# Antibody variants against a bacterial carrier domain-containing protein

Target: MDPAVRTFVDDIDATIRRFVRVPFTDASTLAEIGLDSLTTLRVVAALVPDGDREIDLAELADLKTLGQFRAWVAGQVTR

Starting antibody Fv, numbered sequentially along each chain: VH: EVTLKESGPALVKPTQTLTLTCTFSGFPLNLNFFAIGWIRQPPGKALEWLANIWANDRKYYNPSLKNRLTISKDTSKNQVVLTMTNMDPVDTATYYCARVVRRMPMVWGQGTMVTVSS VL: DIQMTQSPSSLSASVGDRVTITCLASEDIYDKLAWYQQKPGKAPKLLIYAASSLQSGVPSRFSGSGSGTDYTLTISSLQPEDFATYYCQQYLGNSPTFGGGTKVEIK

Folding the sequences together gives this model.
């Protein structure tokens, strides 16, 4: 694995762990891990800081699992 | 193994345009996770970020210098080019290119010293 | 832009000493902080990213800590090869910025 990909994934995961205080897997639901609407916005603010980029709130609202959230975030930070 | 090497003139006269090329290997610039960035360091002074370019051609410039900087890429040659106009003696520095992840330079080239004097 | 204030600007220490270097951000950077080591005539080397994650191949005597605006690099037992200049860098915003550097010298 390219070390830069590991660093990219680790940086995203470190940010999520800053706000999610319970054990989790990609299958964990956002509700199970306590990622409520305020916490989600705080995570997004830390990961997608570019103020000129529009965030699609409908996409965000459709996310149910941490795996979906992580994939969505990765897509936002690479745009 | 990831490597980057800067090339360009060692000496530039005031008001001239500096053109620097970063040639990289060991990775393609084809994933939007990664950028090539330019950072400079005046002798004995701190590091200063200049510009980043991503695989999707998104570009960011240091706001204090953006009127003087242009960054571009040729992915078929694994090259990124930085142009800086209206050079001044205060721009004397070592110029580095780097592989960037999440706006963080991860792997740096050896650097190239550029002196600006009349 | 987010300003990074690094302290001290220089320090003298002996081999075996515990060394701490601090970096203060002008606003919360959400642990988007990297630490670099630079030896004279050489390019910087990434030591730590995400405030506390150790880059592969970096000795375990290096550690990072902190949150919000206040961050610290610690060298638990200084070695002869650790005499260098250290820089912090925030990478939260579109304009990454570096601290002014801390030169670590032999006492």

All structures and binding outcomes here are computed predictions that only experiments could confirm.

## CDR-H1 and CDR-H2

Q: How does heavy-chain N32H + R58W compare with the start?

A: It ranks worse. Asn32 originally rests against target Thr78, while Arg58 forms a salt bridge with target Asp52. The variant cannot be placed reliably, and neither change can be blamed alone.

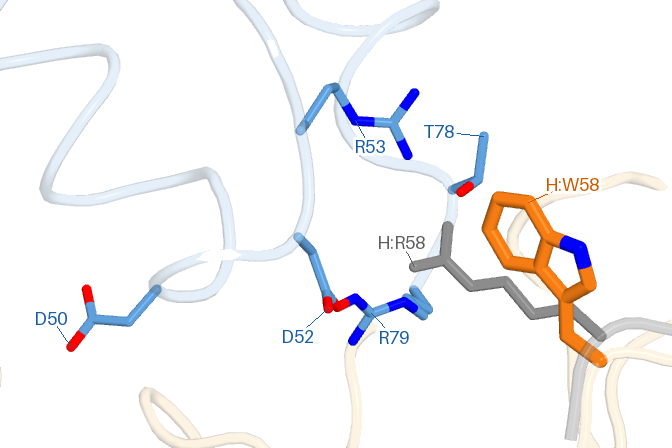
Heavy-chain R58W near target Asp52, Arg53 and Arg79, with the old side chain gray, the new one orange and target residues blue. In every panel, a dashed line is a polar contact in that particular model; some don't hold up in repeat predictions, and the text doesn't count them.

## The light-chain loops

Q: What does light-chain S53I do in CDR-L2?

A: It outperforms the start in silico and becomes the incumbent. Ser53 has no stable contact, whereas Ile53 lies against target Asp10, probably adding buried surface.

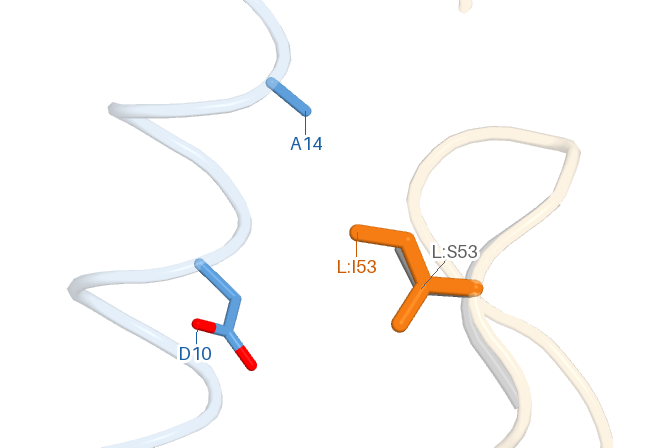
Light-chain S53I with target Asp10 and Ala14.

Q: How does light-chain Y91R fare in CDR-L3?

A: It ranks far worse than the incumbent. Tyr91 both touches and hydrogen-bonds to target Asp11. Arginine could pair with an aspartate in principle, but no dependable pose emerges, suggesting that the ring's fit matters.

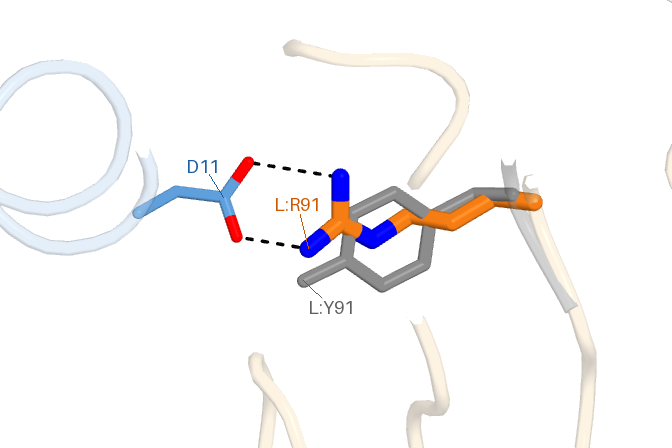
Light-chain Y91R with target Asp11.

Q: What follows from light-chain K32L in CDR-L1?

A: The variant is far inferior by the score. Lys32 forms a salt bridge with target Asp11 and hydrogen-bonds to that residue's backbone and to target Thr15. Leucine's side chain can make none of these bonds, a likely explanation, although its placement is uncertain.

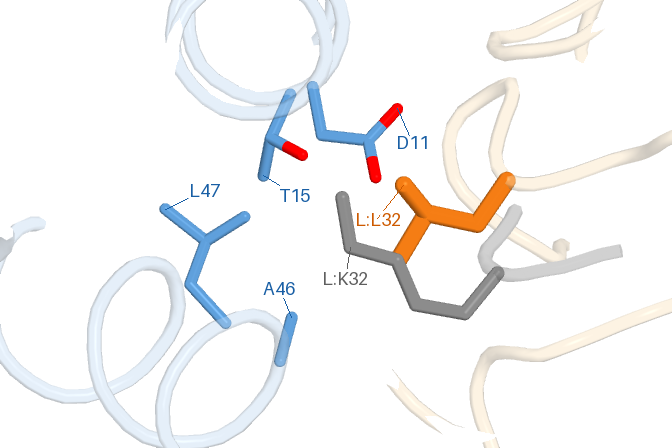
Light-chain K32L with target Asp11, Thr15, Ala46 and Leu47.

Q: And light-chain N94M, in CDR-L3?

A: It underperforms in silico. Both side chains sit against target Pro49, and the small shifts elsewhere do not explain the drop.

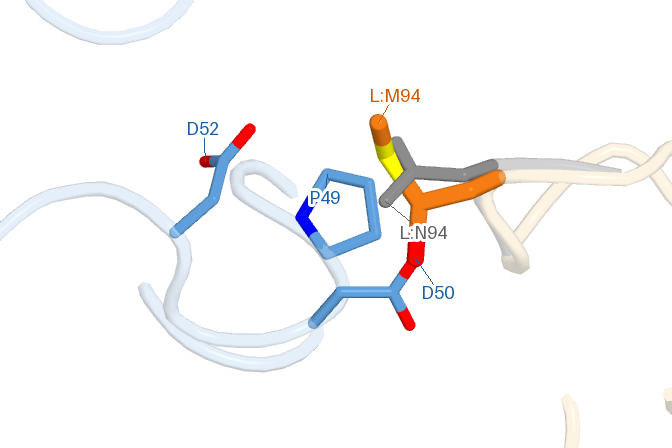
Light-chain N94M with target Pro49, Asp50 and Asp52.

## Heavy-chain loops and their light-chain neighbours

Q: What happens with heavy-chain R102Q + light-chain Y49I?

A: The pair ranks worse. In CDR-H3, Gln102 reduces the salt bridge with target Asp11 to a neutral hydrogen bond and loses target Leu47. In the framework, Ile49 still meets target Thr7 but loses Asp10. Either change could be responsible.

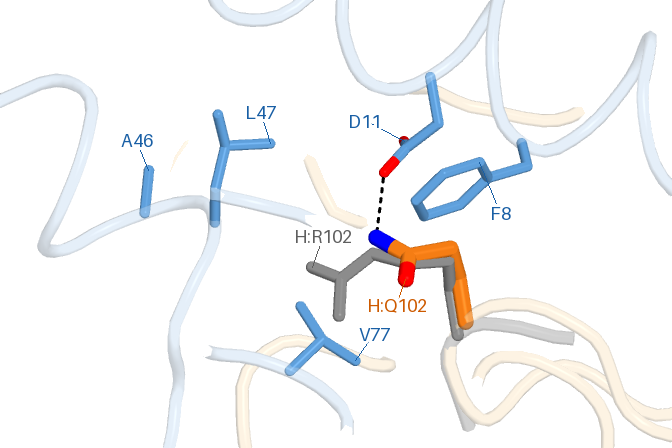
Heavy-chain R102Q with target Phe8, Asp11 and Leu47.

Q: Where does heavy-chain Y60W, in CDR-H2, rank?

A: It is inferior by the score. Tyr60 leans on target Asp52 and hydrogen-bonds to it. Tryptophan, larger and lacking the hydroxyl, finds no lasting contact, and gains elsewhere apparently do not compensate.

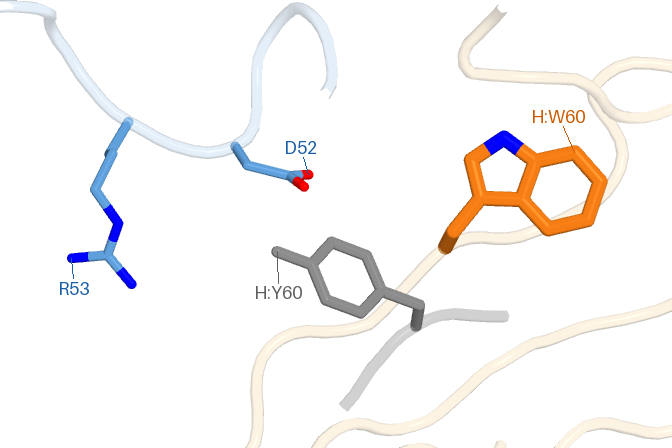
Heavy-chain Y60W with target Asp52 and Arg53.

Q: What is the effect of light-chain Y49T?

A: This variant ranks worse. Tyr49 spans target Thr7 and Asp10, hydrogen-bonding to the latter. Threonine only grazes Thr7, so a hydroxyl seems insufficient without the ring's reach.

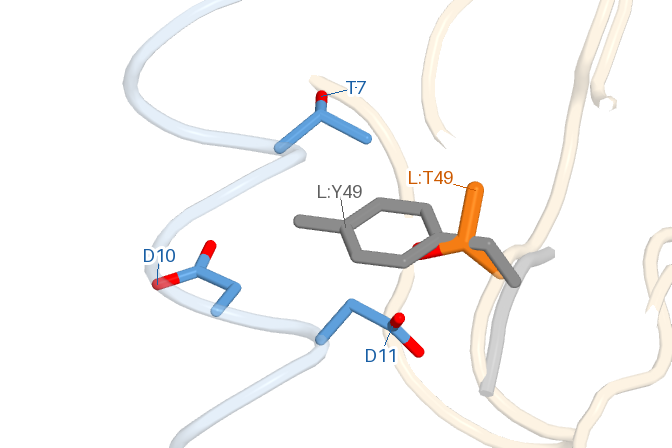
Light-chain Y49T with target Thr7, Asp10 and Asp11.

Q: How does heavy-chain F34W perform in CDR-H1?

A: It roughly ties with the incumbent and is not kept. Phe34 touches target Ala4, while Trp34 also reaches Asp2 and Val5. Broader contact need not mean stronger predicted binding.

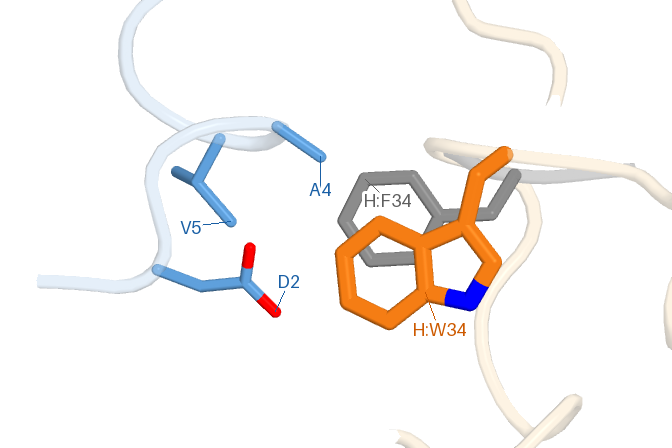
Heavy-chain F34W with target Asp2, Ala4 and Val5.

Q: What comes of heavy-chain Y60H + R99N?

A: The combination underperforms in silico. His60 loses the hydrogen bond to target Asp52, and Asn99, in CDR-H3, loses the salt bridge to target Asp2. Both replacements may be too short, but their effects cannot be separated here.

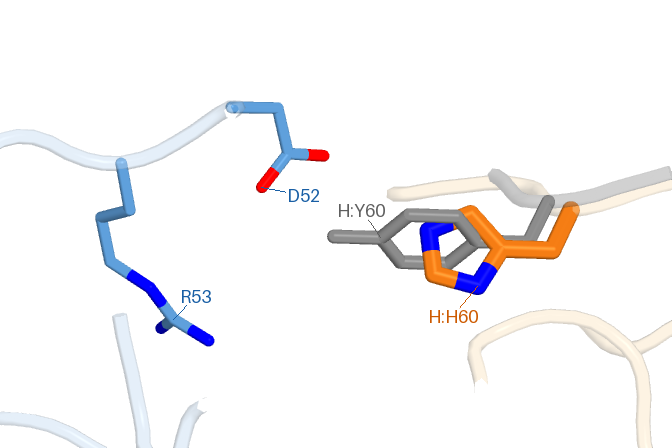
Heavy-chain Y60H with target Asp52 and Arg53.

Q: What about heavy-chain M106Q + light-chain D31Y?

A: It ranks far worse. Met106 in CDR-H3 covers target Pro3, Ala4 and Thr7, while Asp31 in CDR-L1 pairs with target Arg18. Added polarity at the first site or lost charge at the second could be responsible, but the modelled complex is too uncertain to tell.

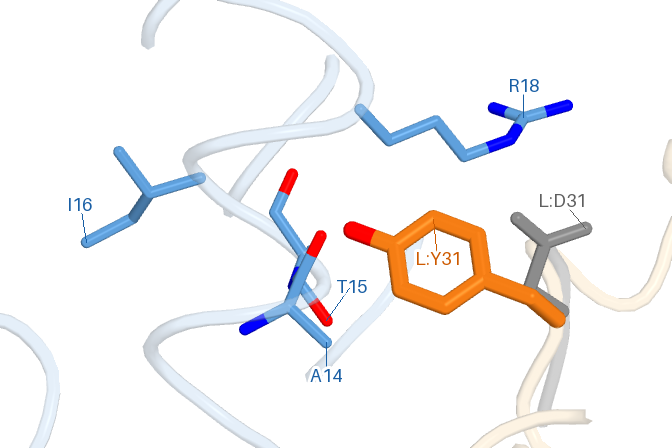
Light-chain D31Y, overlaid on the earlier design's pose, with target Ala14, Thr15 and Arg18.

Q: How does heavy-chain R99I compare?

A: It is far inferior by the score. Arg99's salt bridge with target Asp2 disappears, and isoleucine makes no consistent contact. New contacts arise in other heavy-chain loops, so the drop suggests that this charge pair is hard to replace.

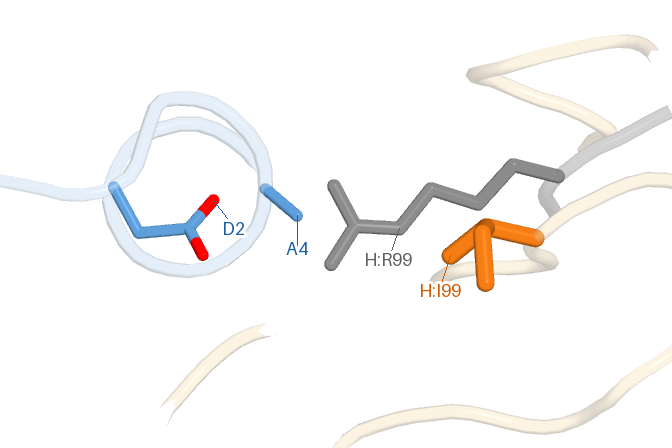
Heavy-chain R99I with target Asp2 and Ala4.

## CDR-H2 and the light-chain periphery

Q: What does heavy-chain Y60K do?

A: It underperforms in silico. Despite its positive charge, lysine does not take over tyrosine's contact with target Asp52. As with tryptophan and histidine, the geometry probably suits this site less well.

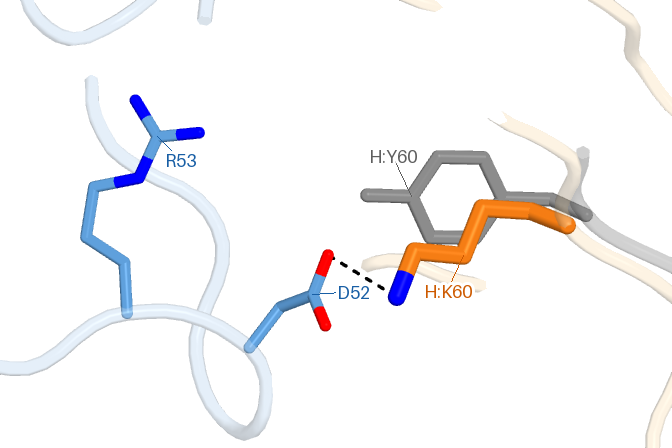
Heavy-chain Y60K with target Asp52 and Arg53.

Q: How does heavy-chain R58L fare?

A: It ranks better and joins light-chain S53I in the incumbent. Arg58 pairs with target Asp52 but also lies near the positive target Arg53. Leu58 merely brushes target Arg79, which now engages heavy-chain Trp54, Tyr60 and Arg102. Reduced repulsion and these contacts may outweigh losing both the salt bridge and Tyr60's hydrogen bond to Asp52.

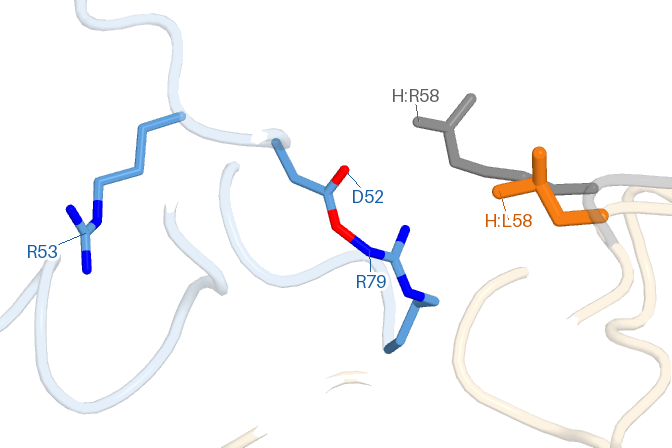
Heavy-chain R58L with target Asp52, Arg53 and Arg79.

Q: What results from light-chain S56W + G93S, in CDR-L2 and CDR-L3?

A: The pair is superior by the score and is kept. Neither position holds a steady target contact before or after, but light-chain Asn94 gains a hydrogen bond to target Asp52. The benefit may be indirect, and neither change can be credited alone.

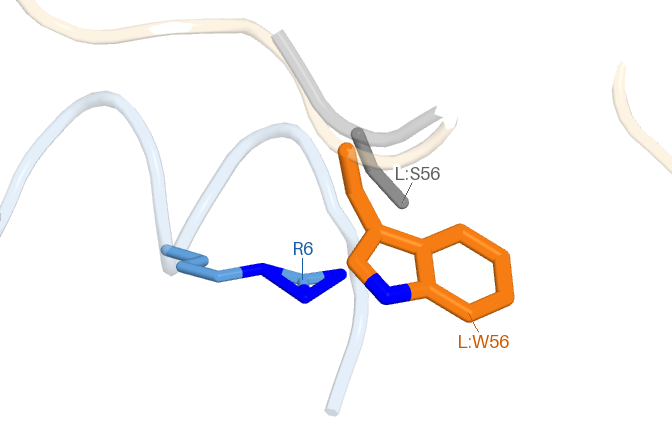
Light-chain S56W with target Arg6.

## The whole interface

The best design carries heavy-chain R58L and light-chain S53I + S56W + G93S. It ranks far better than the start, and its interface is predicted with moderate confidence.

Final sequence: VH: EVTLKESGPALVKPTQTLTLTCTFSGFPLNLNFFAIGWIRQPPGKALEWLANIWANDLKYYNPSLKNRLTISKDTSKNQVVLTMTNMDPVDTATYYCARVVRRMPMVWGQGTMVTVSS VL: DIQMTQSPSSLSASVGDRVTITCLASEDIYDKLAWYQQKPGKAPKLLIYAASILQWGVPSRFSGSGSGTDYTLTISSLQPEDFATYYCQQYLSNSPTFGGGTKVEIK

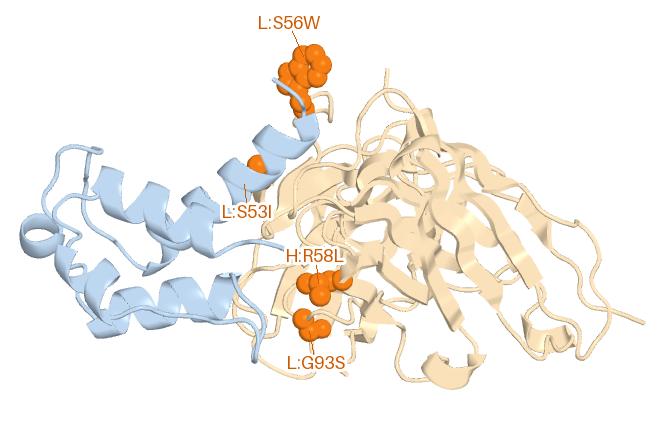
The final complex, with the target pale blue, the binder pale orange and side chains that differ from the start as orange spheres.

The predictions favor well-placed partners for the target's charges. Target Asp11 takes light-chain Lys32 and Tyr91 together with heavy-chain Arg102. Target Asp2 pairs with heavy-chain Arg99, target Asp10 with light-chain Tyr49, and target Arg18 with light-chain Asp31.

They also favor nonpolar cover for the target helix from Pro3 to Phe8, supplied by heavy-chain Phe33, Phe34, Val101 and Met106, with tryptophan tolerated at 34. Around target Asp52 and Arg79, the preferred set is an uncharged heavy-chain Leu58 with hydrogen-bonding heavy-chain Tyr60 and light-chain Asn94. On the light chain, Ile53 and the Trp56 and Ser93 pair are favored too, though none shows a steady contact in the final model.

By these predictions, avoid hydrophobic replacements for light-chain Lys32 or heavy-chain Arg99, and avoid trading the hydrogen-bonding tyrosines for other side chains, even positive ones facing an aspartate.